Designing a minibinder for the bacterial beta sliding clamp

The target is the bacterial beta sliding clamp, with this sequence: MKITILKENLSKGLNIIGRIVSTRGSLEVLSNILIKTEKGRVCLSATNLEVGINYMVGAKVESDGAITVPARLFSELINSLPGEKVTLELEGDTLRIKSDNYQSNIKGISADEFPLIPEIKTNKVCAIKSVVLKDAINLVVFAAATDDTRPVLAGVYIKIDGQKLTLATTDSYRLAEKIVDLGASAKTKKTELIIPAKTLLELGRILGELAEEETVNIYLSENQILFEANGLDFISRLIEGQFPNYKQIIPESSDTKSKVAKEEFLSAVKIASLFARENANSIKVSVKSKGEIIIDSQGSQIGDNKAKIRANVTGKDGEASFNGKYIIDALNAIREPEISLEISGKLNPGVINSTKDKGYIYIIMPLRN

The starting binder is: MRLYEYLEEHADRFDDFFEEYGISLEELIEALKDFDNGDFGDLDENLLYAIQQVGFNAALDEGYNFKEFLKKIRKLQ

Modelled complex:
């Protein structure tokens, strides 16, 4: 193998695939990346047994070959080089790296030891713009469970049906749902599946490095899903099991509905939450029909906090206590400047919507005061 | 399904919750039996929030009827 590649393009590829490389891997080859020539280009690959990534990079290929090298060492070396171009030359199991007046040798592991990343481009189920998928992931992924006691709750539920793509998560304390309208001309295949939330979080970050109008094609096989976009293949195993029928949890109506500036509500909740840490992050939210929301950090030994903000309120006065962290999570994810807060008594779920994104709903179970 | 049976099967999921609310597993089991039978009595506020959490988890995990649950809860507000 002998190739010449732009440093900038190699660095980008290493950043993309390096996200899933384990620093605590039990198998040495899983801490390595695969570098392989393919049809006049270079494929960079990484895997952690749950996720596989292939990323194609343009290069001048003088001779073909393949090797695996330590991901961290190679990435740090490439990022530290000052030149515009990098020459990679394989001699036995040693990769020689040349750029301007610098030369390094990295001992690799044979490409034959690298796990196969399957090709699953036969059953396309959906296509979606990169920015749309990234935004949908960011709206829901934070509400997934972080423990393994209920494996399906550690995942993101995905449903594709007609012109709609639905993402949902819950940890049994809060629930997030985003419905994406794929448009009238969308070609889809009906499917339901669960992807590990940690995996989809990494995909969302990688999608942030793509052009916003880039198309992501989604393929499905028996137990794996492929997200494919312009030289990127992102392959994940699925979680087996049935996601909860969460739609029965979604309230049909509310006693109190308020529209409020997101940044004002976020600031008030953040400040009140500083005083609520000793009380399970519990903050009291009181919505007054006269057009006011009061946020109150009830009963701290270190002090208290109270804020009043203006809101457009319909219905009767209402109040409930919530985990301030769960409110902050949703408000950080919502990009629109105005949100809707709905309350139906102290024992009923609270609801947060965006007033402009009709496809989003977020539900929080109440706490005691 | 009955909520107290769900709690007995999954009690370890609620250990931190019992500490926070200052109630025992035995107290909550008895309150859930009364709740399932439609006997709402004078339930203490901590027990009401605990019942609500068990009902929500049972709805998510095992399809417990959440609409009927919320209907009972509204009677206690």
């Amino acid at each position: 193998m002998k190739i010449t590649i732009l440093k900038e393009n190699l660095s980008k590829g290493l950043n993309i695939i390096g996200r899933i490389v384990s620093t605590r891997g039990s198998l040495e080859v899983l801490s390595n990346i695969l570098i392989k020539t393919e049809k006049g280009r270079v494929c960079l690959s990484a895997t952690n047994l749950e996720v596989g990534i292939n990323y194609m990079v343009g290069a001048k290929v003088e001779s073909d070959g393949a090797i695996t090298v330590p991901a961290r060492l190679f990435s740090e070396l490439i990022n530290s080089l000052p030149g515009e171009k990098v020459t990679l030359e394989l001699e036995g199991d040693t990769l020689r790296i040349k750029s301007d007046n610098y030369q390094s040798n990295i001992k690799g592991i044979s490409a034959d030891e690298f796990p196969l990343i399957p090709e699953i481009k036969t059953n396309k189920v959906c296509a979606i713009k990169s920015v749309v998928l990234k935004d949908a992931i960011n709206l829901v992924v934070f509400a997934a469970a972080t423990d393994d006691t209920r494996p399906v709750l550690a995942g993101v539920y995905i449903k594709i049906d007609g012109q709609k793509l639905t993402l949902a998560t819950t940890d049994s304390y809060r629930l997030a749902e985003k419905i994406v309208d794929l448009g009238a001309s969308a070609k889809t295949k009906k499917t339901e599946l669960i992807i590990p939330a940690k995996t989809l979080l990494e995909l969302g970050r990688i999608l942030g490095e793509l052009a916003e109008e880039e198309t992501v094609n989604i393929y499905l096989s028996e137990n794996q899903i492929l997200f494919e976009a312009n030289g990127l293949d992102f392959i994940s195993r699925l979680i087996e099991g049935q996601f909860p029928n969460y739609k029965q949890i979604i309230p049909e109506s509310s006693d109190t509905k308020s529209k409020v500036a997101k940044e004002e509500f976020l600031s008030a909740v953040k400040i009140a939450s500083l005083f609520a840490r000793e009380n399970a992050n519990s903050i009291k939210v009181s919505v007054k029909s006269k057009g006011e929301i009061i946020i109150d950090s009830q009963g701290s030994q270190i002090g208290d906090n109270k804020a009043k903000i203006r809101a457009n309120v319909t219905g009767k006065d209402g109040e409930a206590s919530f985990n301030g962290k769960y409110i902050i999570d949703a408000l950080n994810a919502i990009r629109e400047p105005e949100i809707s807060l709905e309350i139906s008594g102290k024992l009923n779920p609270g609801v947060i919507n965006s007033t402009k994104d009709k496809g989003y709903i977020y539900i929080i179970m109440p706490l005691r005061n | 399904m009955r909520l107290y049976e769900y709690l007995e099967e999954h009690a370890d999921r609620f250990d931190d919750f019992f500490e926070e609310y200052g109630i025992s597993l035995e107290e909550l089991i008895e309150a859930l039996k009364d709740f399932d039978n439609g006997d709402f009595g004078d339930l203490d506020e901590n027990l009401l929030y605990a019942i609500q959490q068990v009902g929500f988890n049972a709805a998510l995990d095992e399809g417990y009827n959440f609409k009927e649950f919320l209907k009972k809860i509204r009677k206690l507000q």

All structures and effects on binding described here are computed predictions, not laboratory measurements.

The first variant makes two substitutions in the binder, N57->E in helix 3 and F66->I in helix 4. N57 hydrogen bonds to the target's R150 and S172, while F66 rests against its Q248, I249 and P349. The variant ranks worse than the parent, meaning the best design so far. E57 forms a salt bridge with target R150, but I66 no longer reaches target P349. The lost ring packing may outweigh the new charge pair, though the two effects cannot be separated.

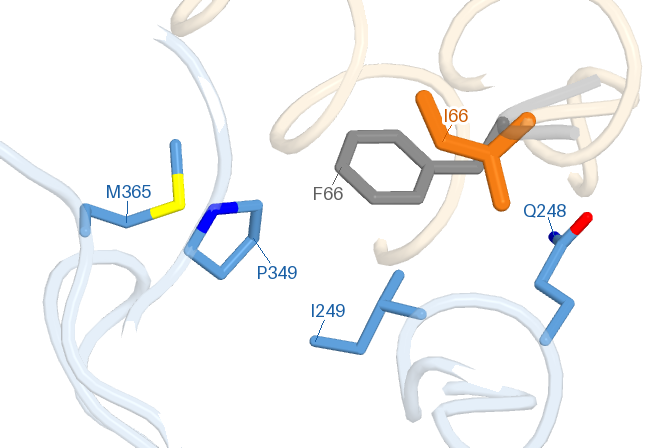
Binder F66->I, with the old side chain in gray, the new one in orange, and target Q248, I249, P349 and M365 in blue. Each close-up shows one of several predicted models, with close polar atoms joined by dashes; some don't hold up in repeat predictions, and the text doesn't count them.

A59->L enlarges a helix 3 alanine that only grazes target Q248 and I249. Predicted binding is weaker. The leucine lies against target I249, but binder Y64 loses its backbone hydrogen bond to target Q248, and binder F66 and Q77 lose some packing. The extra bulk probably nudges neighboring parts of the interface out of place.

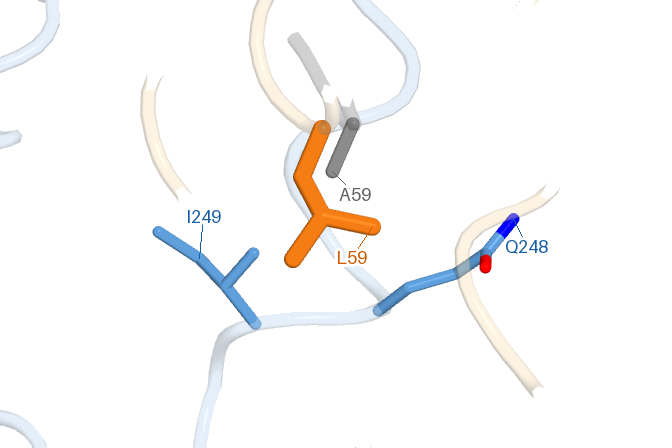
Binder A59->L beside target Q248 and I249.

Next come E20->W in helix 1 and D61->A in helix 3. The backbone of E20 hydrogen bonds to target R368, and D61 forms a salt bridge with target R150. This variant ranks far lower. W20 keeps the backbone bond and spreads over target N279, A280 and S282, but target R150 loses both the salt bridge and its hydrogen bond from binder N57. Leaving that arginine without polar partners is a plausible cause, although the tryptophan may contribute.

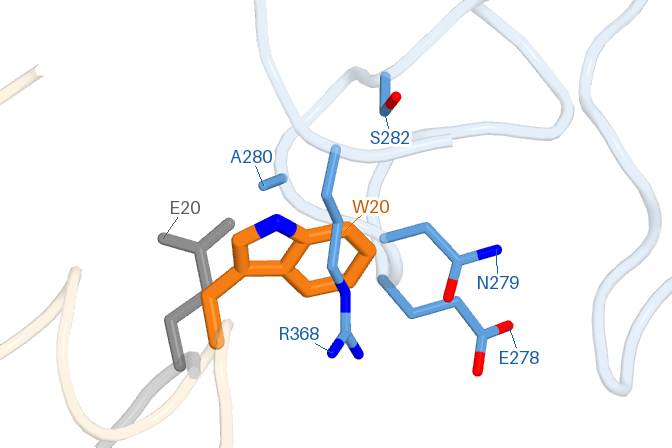
Binder E20->W with target N279, A280, S282 and R368.

R13->M replaces a helix 1 arginine that lies against the like-charged target R150, and A59->Q changes the alanine near target Q248 and I249. Together they are predicted to impair binding. M13 removes the repulsion but hardly reaches the target. Q59 meets target I249 and hydrogen bonds to the backbone of target N245, while binder Y64 and F66 both lose their backbone bonds to target Q248. Disturbing these bonds may cost more than the new contacts return.

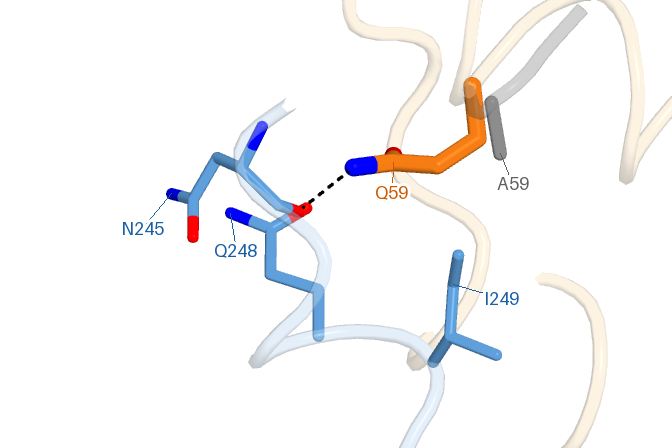
Binder A59->Q among target N245, Q248 and I249.

Y21->L is paired with R74->F. In helix 1, Y21 leans on target R368 and hydrogen bonds to its backbone; in helix 4, R74 forms a salt bridge with target D255. Predicted affinity decreases sharply. L21 retains the packing but has no hydroxyl for the hydrogen bond, and F74 only skims the target. Both substitutions give up a polar interaction with little in exchange, which likely explains the drop.

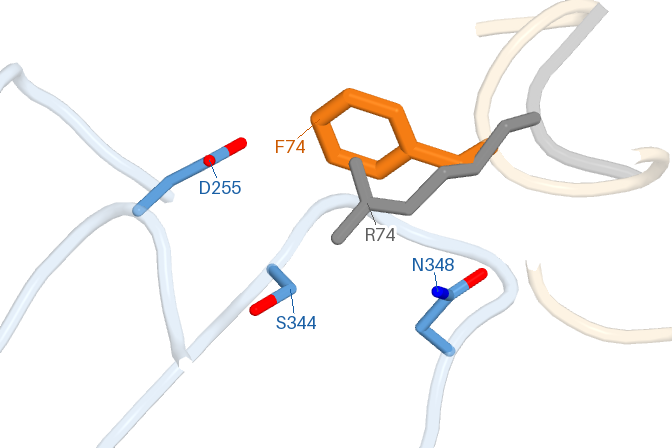
Binder R74->F near target D255, S344 and N348.

Another variant combines E20->R, Y21->E, N46->H and R74->L. E20, Y21 and the helix 3 residue N46 all hydrogen bond to target R368, while R74 pairs with target D255. It ranks worse. E21 makes a salt bridge with target R368 and H46 keeps a hydrogen bond to it, but R20 has no stable contact, and L74 trades the charge pair for packing against target N348. The losses at binder positions 20 and 74 may be responsible.

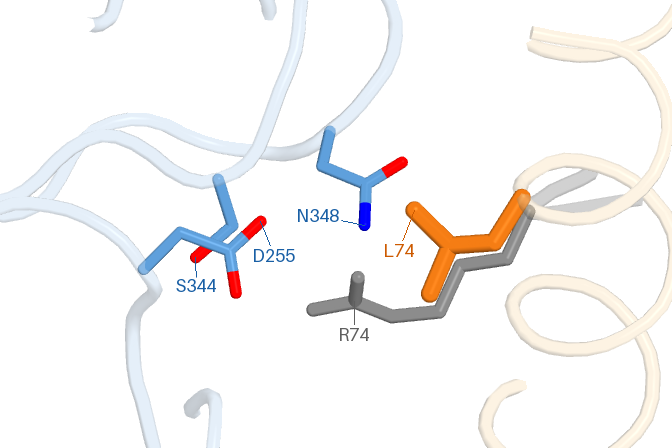
Binder R74->L with target D255, S344 and N348.

Y21->G, Y49->F, A59->L and F66->L are then made together. Y21 contacts target R368, and A59 and F66 sit by target Q248 and I249. Y49, in helix 3, lies across target K346, L347 and P366 through R368, hydrogen bonding to the K346 backbone. Predicted binding is much weaker. The binder cannot be placed reliably on the target, so there are no new contacts to interpret. Removing aromatic packing while putting a flexible glycine into a helix could undermine both interface and fold.

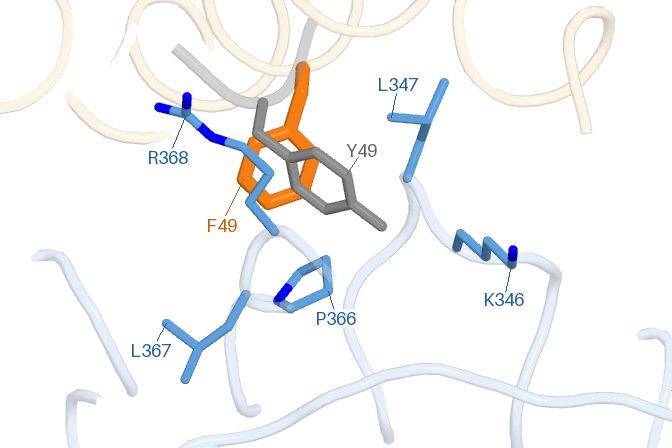
Binder Y49->F with target K346, L347, P366, L367 and R368.

The next set is E20->F, Q52->M, A59->L and K67->R. E20 bonds through its backbone to target R368, Q52 in helix 3 touches target M365 and P366, A59 grazes target Q248 and I249, and K67 in helix 4 pairs with target E252. The variant ranks higher and becomes the parent, with all four substitutions carried forward.

F20 keeps the backbone bond and adds packing against target A280, M52 contacts target P349 and M365, and L59 settles against target Q248 and I249. R67 preserves the salt bridge and adds hydrogen bonds to target K247 and Q248, perhaps compensating for the bond that binder Y64 again loses. No single substitution can take the credit. Since A59->L was unfavorable alone, it may either be carried by the others or fit better in their company.

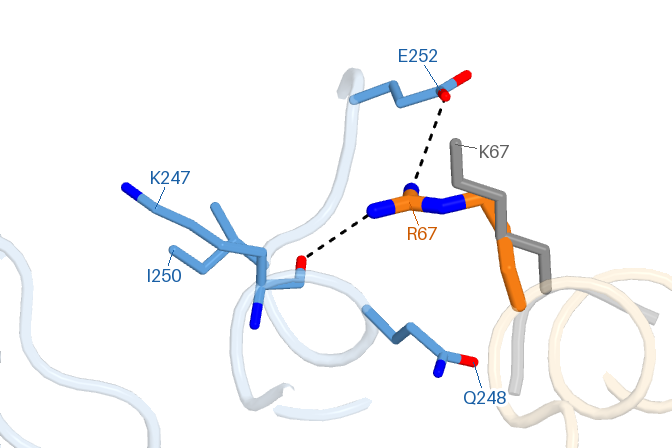
Binder K67->R beside target K247, Q248, I250 and E252.

F56->M changes a helix 3 residue that sits among target S172, Y173, I249 and M365. Predicted affinity increases, and this variant becomes the parent. M56 keeps those contacts except target Y173, which binder Q53 now touches. A flexible, unbranched methionine probably fits this largely nonpolar site more comfortably than a rigid ring.

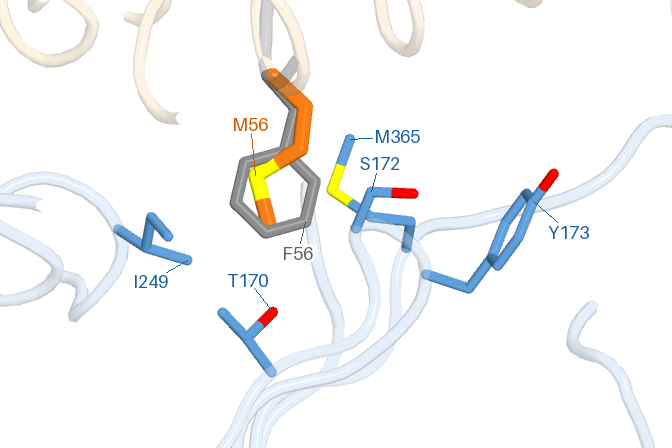
Binder F56->M among target S172, Y173, I249 and M365.

N46->D and M56->V alter an asparagine that hydrogen bonds to target R368 and the methionine lying against target S172, I249 and M365. The pair ranks lower than the parent. D46 gains a salt bridge with target R368, but V56 falls short of target S172. The short, branched valine may underfill the site, and it is also less suited to a helix.

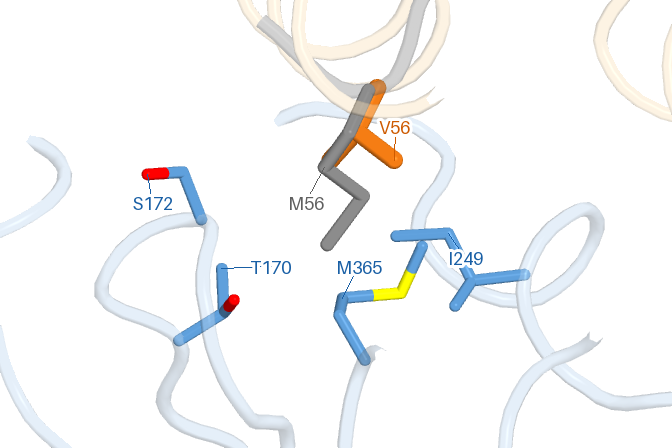
Binder M56->V with target T170, S172, I249 and M365.

M56->V is also tried with R13->Y, changing the same methionine along with the arginine next to target R150. Predicted binding is weaker. Y13 rests against that target arginine without charge repulsion, while V56 touches target S172 and M365 but misses I249. Valine is never tested alone, but both variants suggest that it cannot span the site.

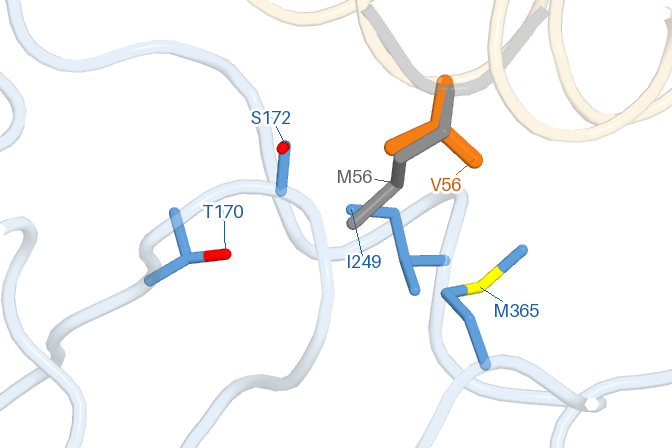
Binder M56->V in the variant carrying R13->Y, shown with target T170, S172, I249 and M365.

Q53->M and R74->Q follow. Q53 in helix 3 lies against target Y173, and R74 in this parent only brushes target S253 and N348. The substitutions are predicted to impair binding. M53 adds contact with target M365 and Q74 stays peripheral, but binder N46 loses its hydrogen bond to target R368 and binder L60 loses contact with target T170. These indirect losses may account for the result.

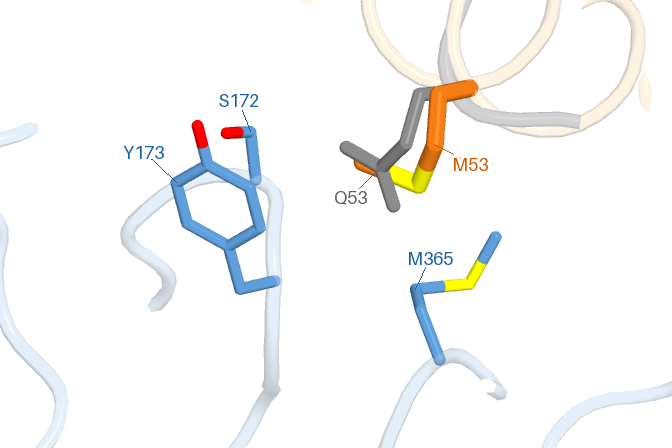
Binder Q53->M near target S172, Y173 and M365.

F17->L in helix 1 comes with L70->M in helix 4. F17 touches target Y173, and L70 touches target P349. The variant ranks better, and both substitutions pass into the new parent. L17 makes no lasting target contact, M70 lies against target N348, and binder R67 regains packing on target Q248. Helix 4 may sit more favorably, but the contacts do not clearly explain the gain.

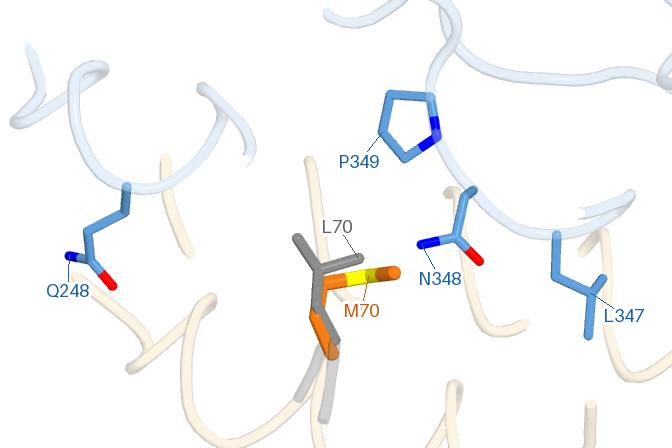
Binder L70->M with target Q248, L347, N348 and P349.

Y49->L is combined with N65->D. Y49 covers the target patch around L347 and P366 and now hydrogen bonds to the backbones of target K346 and L367; N65, in a loop, scarcely meets target Q248. Predicted binding is essentially unchanged, so the parent stays. L49 keeps most of the packing without the hydrogen bonds, and binder Q77 also loses bonds to the target backbone, while binder E45, M52 and Q53 gain contacts. Nonpolar coverage may matter more than the hydroxyl at position 49, or the gains may offset the losses.

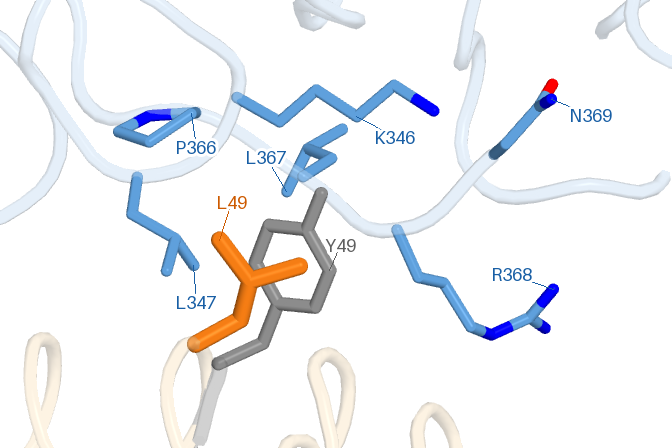
Binder Y49->L against target K346, L347, P366, L367 and R368.

M56->F and Q77->T change the methionine among target S172, I249 and M365 and the binder's terminal glutamine. Q77 touches target G345 and L347 and hydrogen bonds to target N348 and the backbones of target K346 and L347. Predicted affinity decreases greatly. F56 regains target Y173, but T77 keeps only the packing against target L347. Phenylalanine has already ranked below methionine here, and losing the terminal hydrogen bonds probably adds to the cost.

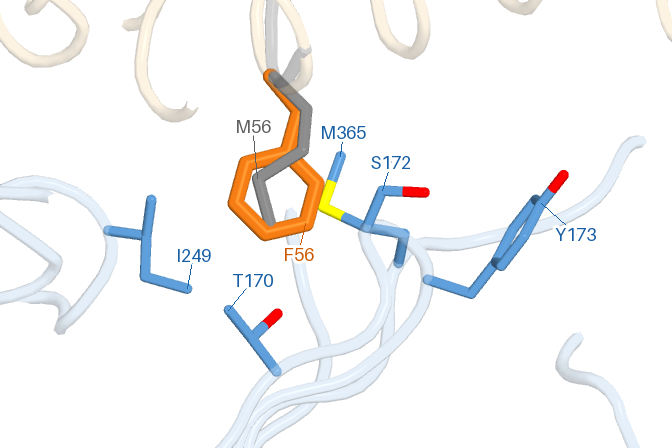
Binder M56->F among target S172, Y173, I249 and M365.

R13->H, F20->W, L48->E and Y49->D are made together. R13 adjoins target R150, F20 contacts target A280 and R368, and the helix 3 neighbors L48 and Y49 cover target L347, with Y49 extending over target P366 and L367. The variant ranks far worse. No dependable bound arrangement emerges, so any explanation is tentative. Carboxylates are costly to bury against nonpolar surface, which makes E48 and D49 the likeliest causes.

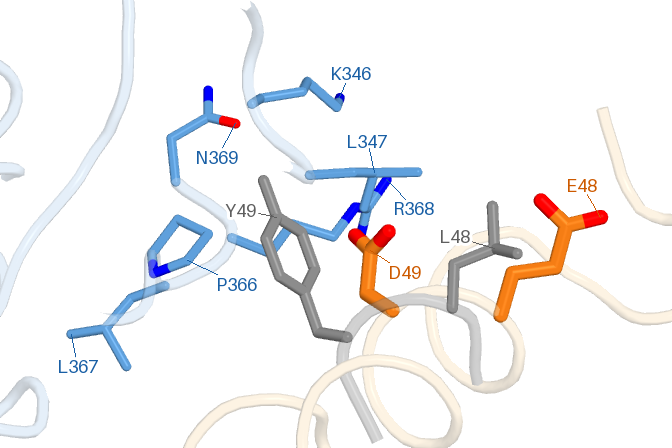
Binder Y49->D and L48->E with target K346, L347, P366, L367 and R368.

The best design overall carries F17->L, E20->F, Q52->M, F56->M, A59->L, K67->R and L70->M, and it ranks far higher than the start, with a confidently predicted interface. Its sequence is: MRLYEYLEEHADRFDDLFEFYGISLEELIEALKDFDNGDFGDLDENLLYAIMQVGMNALLDEGYNFREFMKKIRKLQ

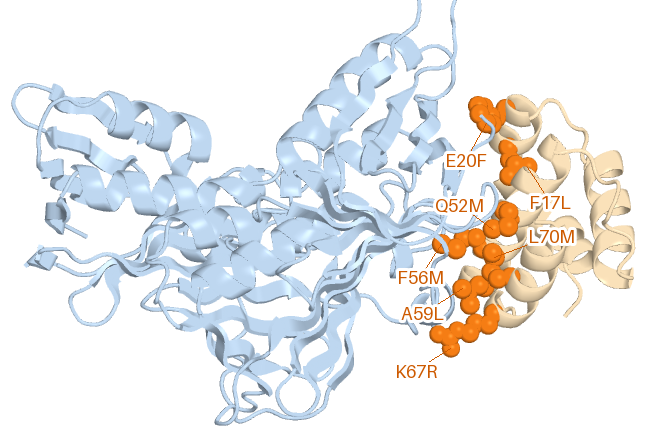
The final complex, with the target in pale blue, the binder in pale orange, and side chains that differ from the start as orange spheres.

The predictions favor a binder whose helix 3 presents a nonpolar face to the clamp. Binder L48, Y49 and M52 cover the target surface around L347, M365 and P366, while binder M56, L59 and L60 cover the region around target S172, P244 and I249. The clearest preference is for methionine over phenylalanine at binder position 56, where valine also appears too short. Position 49 seems to need a sizable hydrophobic side chain, with leucine tolerated in the one setting tried.

Around this core, the favored designs supply polar partners: binder N57 and D61 for target R150, binder N46 and the backbone of F20 for target R368, binder F66 (through its backbone) and R67 for target Q248, with R67 also reaching target E252, and binder Q77 for the target loop from K346 to N348. Most of this evidence comes from combined substitutions. Within that limit, the predictions argue against putting acidic residues at binder positions 48 and 49, removing the carboxylate at 61 or the tyrosine at 21, shortening Q77, or enlarging position 59 on its own.